Stepwise changes to a nanobody against a Streptomyces cold-shock protein

The site on this Streptomyces cold-shock protein posed a problem of mixed chemistry. Its strands displayed valines, a tryptophan and a tyrosine among acidic and basic side chains, so a binder had to cover nonpolar surface while leaving the charged groups either solvated or paired. All structures and outcomes described here were predicted computationally, and none was tested by experiment.

Target sequence: MPNGIVKWFDSGRGVGVIAQDGAGREVVAYWSAIQGDQDRRLIEGERVLFNVTQDAAGIRADNIHRLPAG

Starting nanobody (VHH): QVQLVESGGGSVQAGGSLRLSCAASGSLSSLRTLGWFRQAPGKEREGVAALLVVAGVTYYADSVKGRFTVSLDNAKNTVYLQMNSLKPEDTALYYCAATDRFLKDRLDPSKYDYWGQGTQVTVSA

Predicted structure:
């Protein structure tokens, strides 16, 4: 699974951006794609694992897993 | 490279409406944030409206909320700014701008890479 860092996340609108590690481009992250228990949101600087999905609107992060700090 | 060309500016009386167009040429597939900016004489360029392309999310300056609407027609590679209930204070040179990044600071002109030459909007009392 691709690995990356959350550049920013707008919790009010449920949308953010992840910078992929390596040569990958930035991908949009929707709140609905975030996996886990509660508070489907991301924090700037947080590391995540995800899949990249391409559709007619562009590329997005899917199946997003937040990694523990540190 | 991307080139941006604004059109639709003109003179209207206060309370009137105008729709600005920004036709983009080149590869729009790399653009992620689109914005409208304006500059009145003697003032700094300020952000008016912005749109995140993939997410379809829009942002507006407080001074134009409820009066202006930004939209994108992907088929025509054209960004629109619908301006309703125009005021003399809206008089300015209006610019279309774009970048290949998904911006957090969407109304900050220093974050945009591509700019049009502008179209004049004049609102008389």
């Amino acid at each position: 699974m691709p690995n990356g860092i959350v550049k920013w996340f707008d919790s009010g609108r449920g949308v953010g951006v992840i910078a992929q590690d390596g040569a990958g481009r930035e991908v949009v992250a929707y709140w609905s794609a975030i996996q886990g228990d509660q508070d489907r949101r991301l924090i700037e600087g947080e590391r995540v694992l995800f899949n990249v999905t391409q559709d007619a609107a562009g590329i997005r992060a899917d199946n997003i897993h937040r990694l523990p700090a540190g | 490279q991307v080139q941006l060309v604004e059109s639709g500016g003109g003179s209207v009386q206060a309370g009137g409406s105008l729709r600005l167009s920004c036709a983009a040429s080149g590869s729009l597939s790399s653009l992620r944030t689109l914005g409208w900016f304006r500059q009145a004489p003697g003032k700094e360029r300020e952000g008016v409206a912005a749109l995140l392309v993939v997410a379809g999310v829009t942002y507006y300056a407080d001074s134009v909320k409820g009066r202006f609407t930004v939209s994108l027609d992907n088929a025509k590679n054209t960004v629109y700014l619908q301006m309703n209930s125009l005021k003399p204070e809206d008089t300015a040179l209006y610019y279309c701008a774009a970048t290949d990044r998904f911006l957090k600071d969407r109304l900050d002109p220093s974050k945009y890479d591509y700019w049009g030459q502008g179209t004049q909007v004049t609102v008389s009392a």

Residues were numbered sequentially along each chain, without an antibody scheme. Target residues are labelled as such; all others belong to the nanobody, whose binding loops are CDR1, CDR2 and CDR3. At each step, a script applied changes to the best design so far, termed the parent.

Step 1. A55F enlarged a CDR2 alanine in the starting design, which had no reliable placement on the target. Predicted binding was greatly improved, and the variant became the parent. F55 lay against target V15, V17, V28 and Y30. Its ring probably anchored the nanobody by covering a hydrophobic patch too broad for a methyl group.

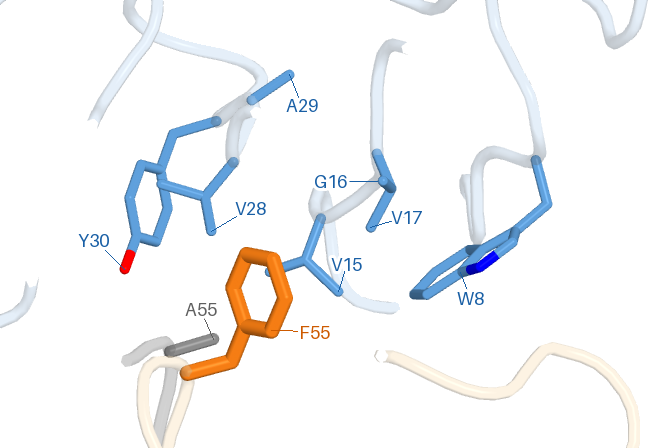
A55F near target V15, V17, V28 and Y30, with the old side chain gray, the new one orange and target residues blue. Each close-up shows one of several predicted models, with close polar atoms joined by dashes; only those that persist from model to model count as bonds in the text.

Step 2. T33I, F55A, R101K and F102L were combined. T33 had lacked steady contacts, F55 had covered the valine patch, and R101 had grazed target E26. In CDR3, F102 had touched target V17, E26 and V28, with backbone hydrogen bonds to target W8 and E26. The modelled interaction became much weaker, leaving no dependable pose. Reversal of the first step was probably sufficient explanation.

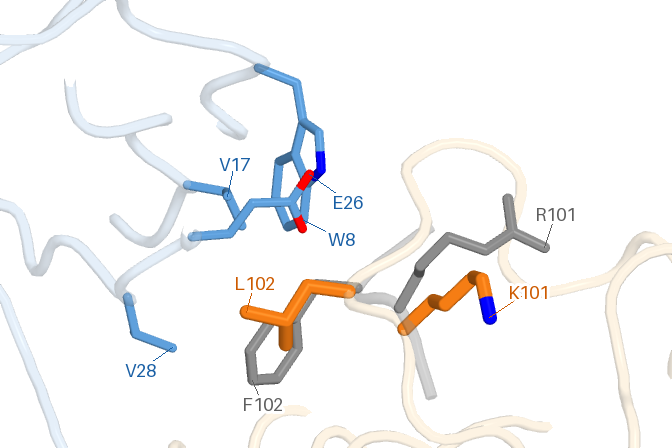
F102L and R101K beside target W8, V17, E26 and V28.

Step 3. V54Y and T58A in CDR2 accompanied R101N and F102L, both beside target E26. V54 had touched target V28 and A57, and T58 had formed a backbone hydrogen bond with target R13. Predicted binding was reduced. Y54 added contacts, including a hydrogen bond to target D55, and A58 kept the backbone bond. However, L102 lost target E26 and V28, F55 lost target V17, and R32 approached the like-charged target R25. These costs may have outweighed the gains.

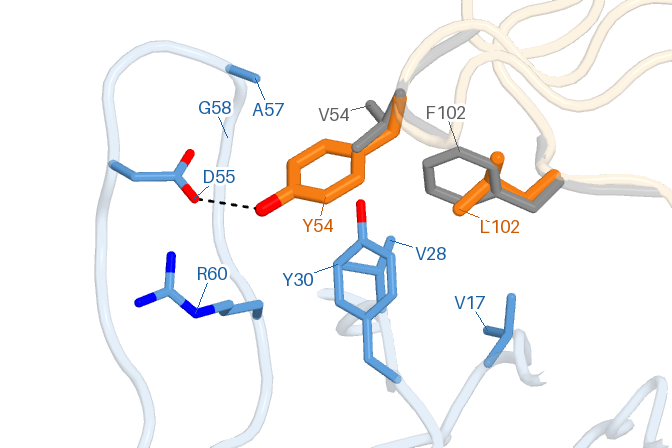
V54Y and F102L with target V17, V28, Y30, D55 and A57.

Step 4. The changes were R32Y, V54Y, F102M and K104W. R32 had no steady partner, V54 and F102 had shared target V28, and K104 had rested on target W8 while forming a salt bridge with target E44. The set was predicted to destabilize the complex severely. No reliable arrangement emerged, perhaps partly because tryptophan could not replace the lysine's charge.

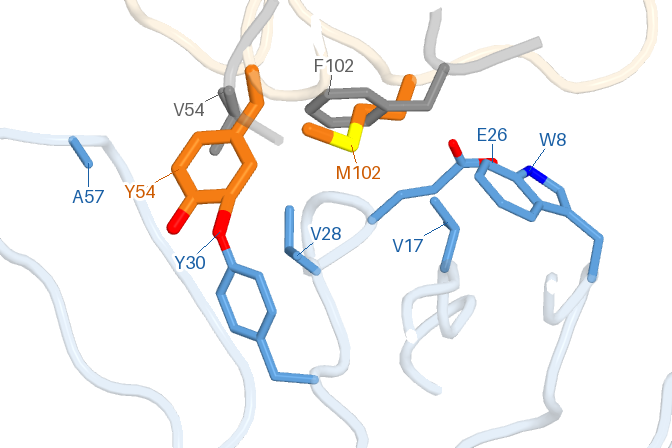
F102M and V54Y near target W8, V17, E26 and V28.

Step 5. R32Q, at a noncontacting position, joined F102Y, K104R and R106Y, at three CDR3 positions that had all engaged target W8. The variant was far inferior by the score and could not be placed with confidence. Arginine preserved the charge at position 104, so altered shape around the tryptophan was a possible cause, although no change was isolated.

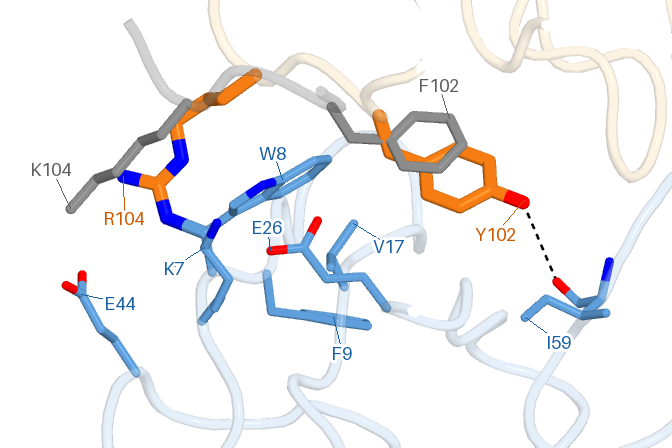
F102Y and K104R with target W8, V17, E26 and E44.

Step 6. R32P, L52Y, F55Y and R106N were introduced together. L52 and R106 had contacted target W8, F55 the valine patch, and R32 nothing consistently. Predicted binding fell sharply, and the pose became uncertain. Burying new hydroxyl groups against nonpolar surface may have been costly, and proline may have distorted CDR1.

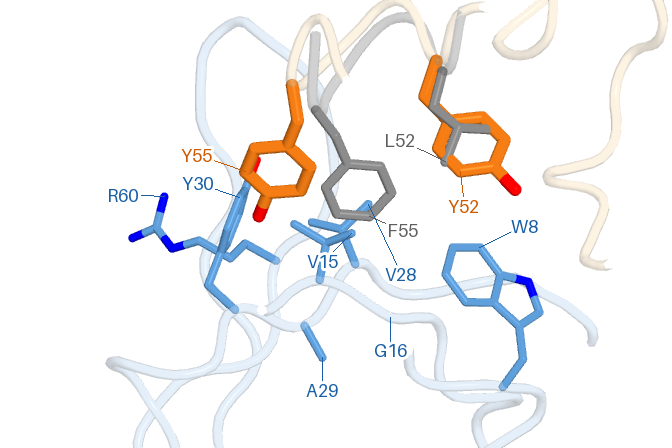
F55Y and L52Y, overlaid on the parent's pose, near target W8, V15, V28 and Y30.

Step 7. V54I, V57Y, Y59A and R106G altered residues that had touched target V28 and A57 (V54), target R13 (V57 and Y59) and target W8 (R106). Y59 had also hydrogen-bonded to target D10. These changes were predicted to weaken binding greatly, and no settled pose remained. Truncating positions 59 and 106 plausibly removed support around the hydrophobic patch.

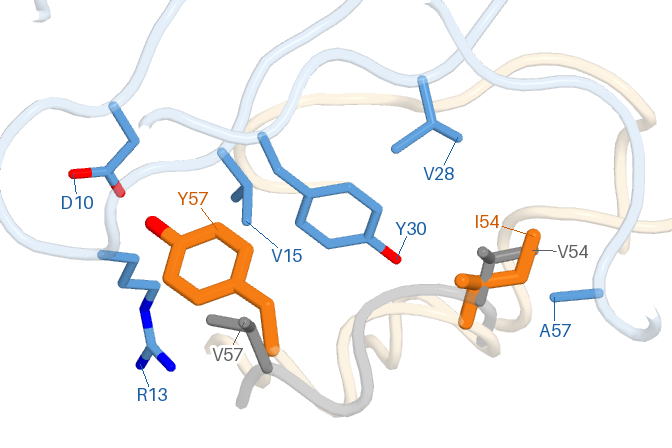
V54I and V57Y beside target D10, R13, V28 and A57.

Step 8. L52F alone replaced the CDR2 leucine that had lain against target W8. The modelled interaction grew much weaker, with no trustworthy placement. Since both side chains were hydrophobic, the larger, rigid ring probably fitted poorly in this parent's surroundings.

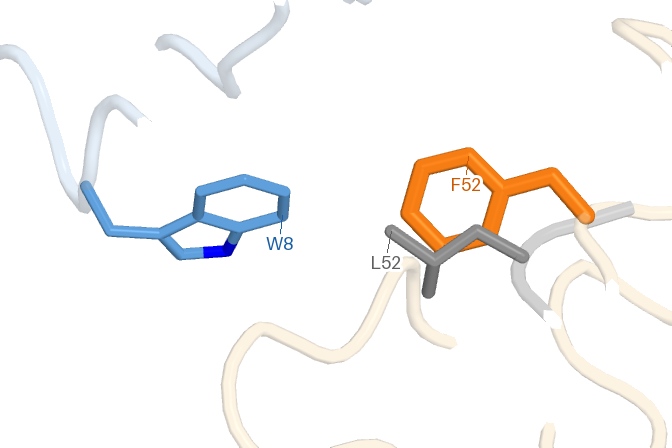
L52F next to target W8.

Step 9. L52F was paired with V54Y, changing the contacts with target W8 and with target V28 and A57, respectively. Predicted binding was greatly reduced, and the geometry was again unresolved. Tyrosine at 54 was evidently not enough to accommodate phenylalanine at 52.

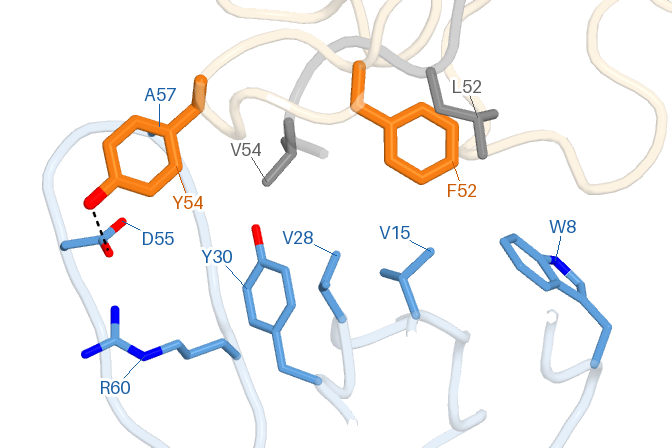
V54Y and L52F among target W8, V15, V28, D55 and R60.

Step 10. T33F, at a CDR1 position without steady contacts, was combined with V54Y, beside target V28 and A57. The pair was predicted to destabilize the complex markedly. Y54 hydrogen-bonded to target D55 and R60, but F33 found no partner. L52 exchanged target W8 for V15, F55 lost target V17, and F102 lost its backbone bond to target E26. Poorer coverage of the tryptophan may have contributed.

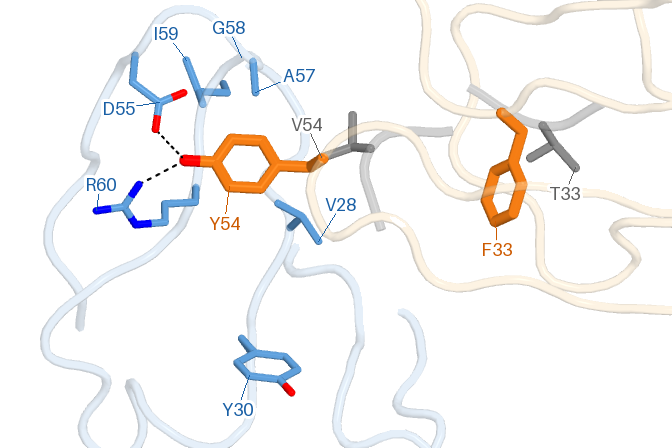
V54Y and T33F with target V28, D55, A57 and R60.

Step 11. R32K changed a noncontacting residue, and F102Y added a hydroxyl to the ring that had met target V17, E26 and V28. By the score, the variant was inferior to the parent. Y102 retained the same contacts and K32 made none, so the contacts did not explain the decline.

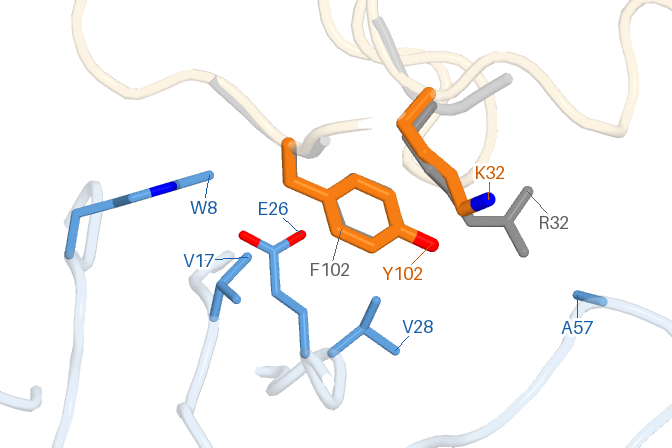
F102Y and R32K with target W8, V17, E26 and V28.

Step 12. V54Y was tested alone, replacing the valine against target V28 and A57. Predicted binding was essentially unchanged, and the parent was retained. Y54 additionally reached target Y30, D55 and G58 and hydrogen-bonded to the aspartate. The cost of stripping water from these polar groups may have offset the extra contact.

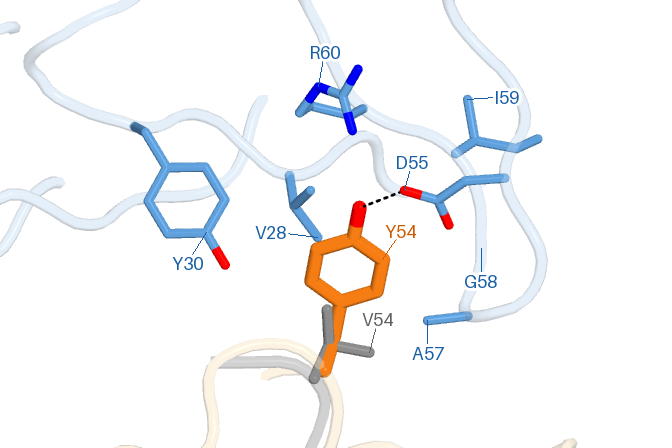
V54Y near target V28, Y30, D55, A57 and G58.

Step 13. L31R, T33F, L52F and V54Y were applied together. L31 and T33 had lacked steady partners, L52 had touched target W8, and V54 had touched target V28 and A57. The combination was predicted to strengthen binding, and all four changes entered the parent. F33 now met target W8, while F52 spanned target W8, V15 and V28. Y54 hydrogen-bonded to target D55 and R60. F55 exchanged target V17 for A29, and F102 lost its backbone bond to target E26. The rings at 33 and 52, unfavorable in earlier variants that carried only one, may have fitted jointly around the tryptophan. R31 made no steady contact, but an indirect contribution could not be excluded.

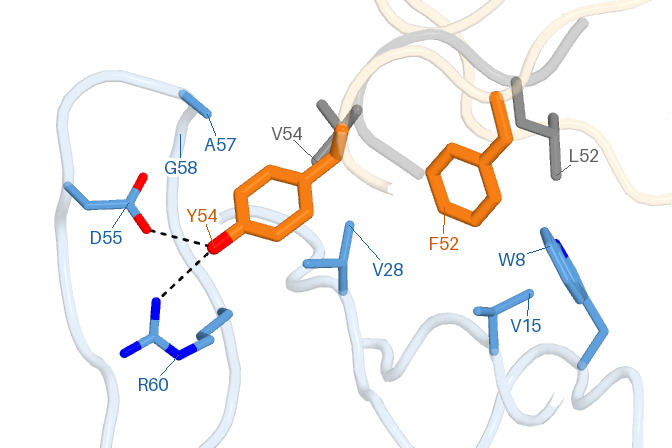
V54Y and L52F beside target W8, V15, V28, D55 and R60.

Step 14. Y54D replaced the tyrosine that had lain against target V28, A57 and G58 and hydrogen-bonded to target D55 and R60. The modelled interaction weakened drastically, and no credible pose was found. Aspartate probably sacrificed the ring's packing while bringing negative charge near target D55.

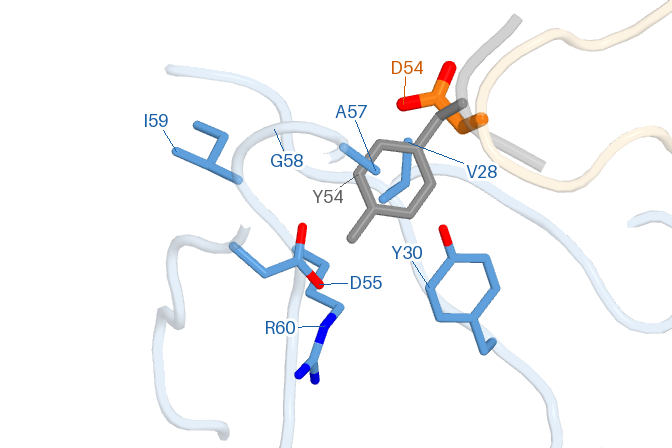
Y54D with target V28, D55, A57, G58 and R60.

Step 15. F55I and F102Y changed two rings, the first of which had covered target V15, V28, A29 and Y30, and the second target V17, E26 and V28. A large reduction in predicted binding followed. I55 reached only target V15 and Y30, F33 lost target W8, and Y54 shifted, losing its hydrogen bond to target R60. Y102 kept its contacts, which pointed to the smaller residue at 55, although step 11 suggested that the tyrosine could also carry a cost.

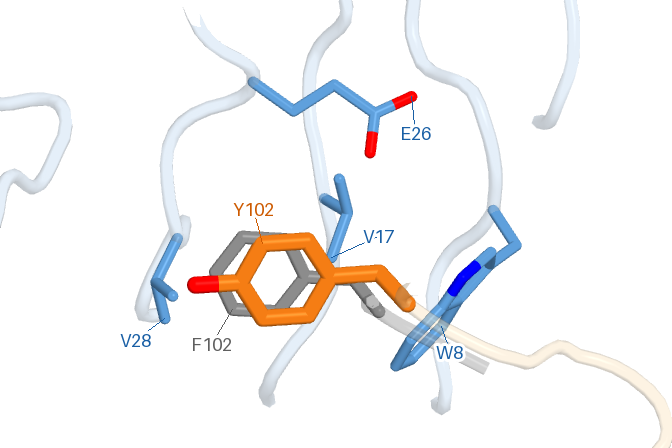
F102Y against target W8, V17, E26 and V28.

Step 16. Y54V and Y59N replaced the tyrosines that had hydrogen-bonded to target D55 and R60 and to target D10, respectively. This variant scored as far inferior and lacked a reliable pose. Valine could not supply the first pair of bonds, and asparagine was perhaps too short for the remaining one.

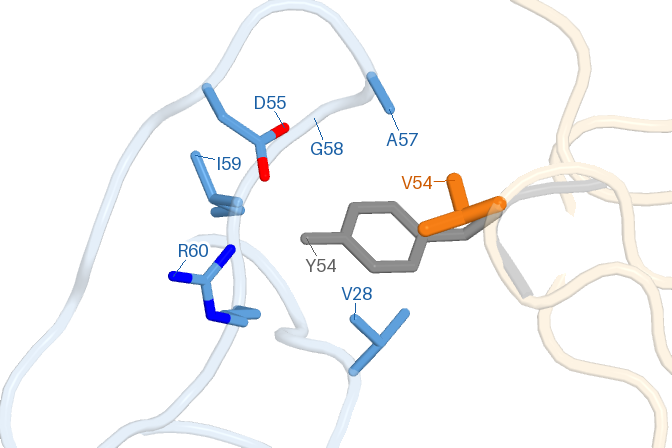
Y54V, overlaid on the parent's pose, near target V28, D55, A57 and R60.

Step 17. F52Y, F55L, V57N and F102L were combined. The three phenylalanines had converged on target V28 and neighboring valines, while V57 had leaned on target R13. The changes were predicted to destabilize the complex strongly, leaving its geometry undefined. Smaller or more polar side chains probably covered the nonpolar surface less well, but their separate effects were unknown.

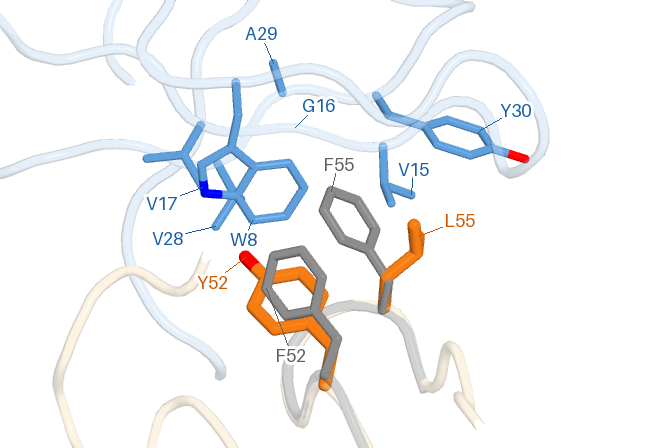
F52Y and F55L, superposed on the parent's pose, with target W8, V15, V28 and Y30.

Step 18. The set comprised F52W, Y54R, Y59F and R106G. F52 and R106 had touched target W8, Y54 had bonded to target D55 and R60, and Y59 to target D10. Predicted binding was much reduced, and the nanobody had no clear placement. Possible causes included crowding at 52, repulsion between R54 and target R60, and loss of the Y59 hydroxyl and the R106 side chain.

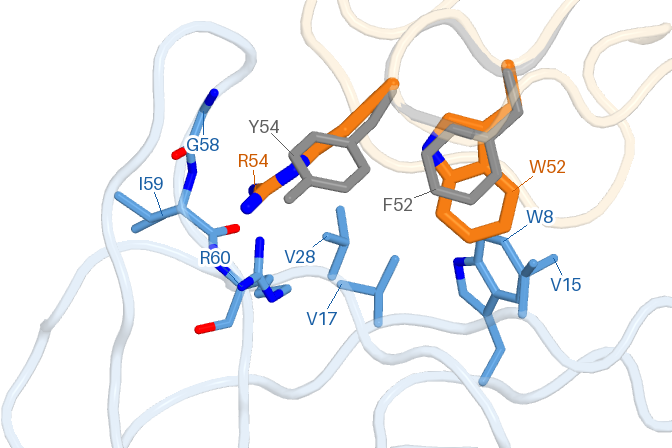
Y54R and F52W, laid onto the parent's pose, near target W8, V15, V28 and R60.

Step 19. R32K in CDR1 and D105E in CDR3 conserved charge at two positions that had made no steady target contact. The modelled interaction became stronger, and both changes were kept. Neither new residue engaged the target consistently, so their contacts offered no explanation. An effect on loop conformation was conceivable, but neither change could be credited alone.

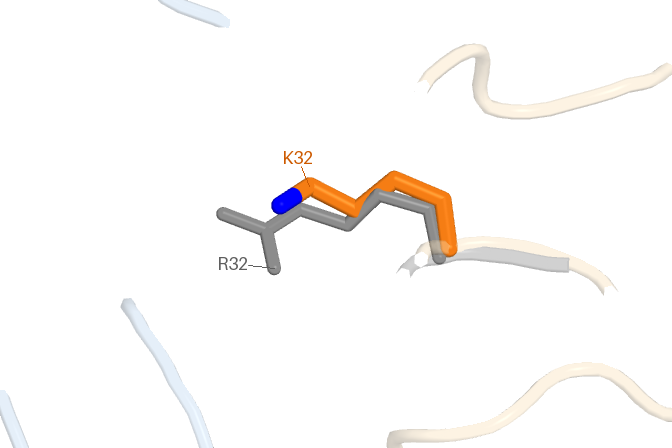
R32K, with no target residue near enough to be drawn.

The design from step 19 was the best overall. It carried L31R, R32K, T33F, L52F, V54Y, A55F and D105E, was far superior to the start by the score, and had a confidently predicted interface.

Final nanobody: QVQLVESGGGSVQAGGSLRLSCAASGSLSSRKFLGWFRQAPGKEREGVAALFVYFGVTYYADSVKGRFTVSLDNAKNTVYLQMNSLKPEDTALYYCAATDRFLKERLDPSKYDYWGQGTQVTVSA

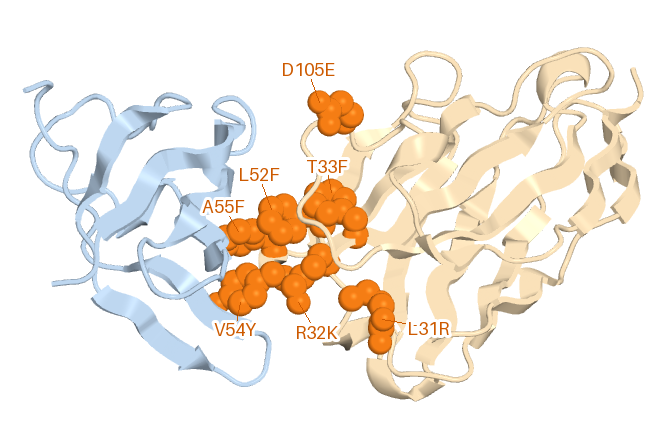
The whole final complex, with the target pale blue, the nanobody pale orange and side chains differing from the start shown as orange spheres.

Overall, the predictions favored aromatic coverage of the target's nonpolar strands. Phenylalanine at 55, over target V15, V28, A29 and Y30, had the clearest support. F102 covered target V17, E26 and V28, and every variant that replaced it scored lower, although always with other changes present. Target W8 was best served by F33 and F52 together, introduced alongside R31 and Y54, and by the long side chains of K104 and R106.

Around this core, the favored design matched the target's polar groups: Y54 with target D55 and R60, Y59 with target D10, and K104 with target E44. Target R13 received packing from V57 and Y59 and a backbone hydrogen bond from T58. The predictions argued against charge at 54 and against a ring at only one of positions 33 and 52. Largely on the evidence of combined changes, they also disfavored shortening 59 or 106 and replacing the core phenylalanines with smaller or hydroxyl-bearing side chains.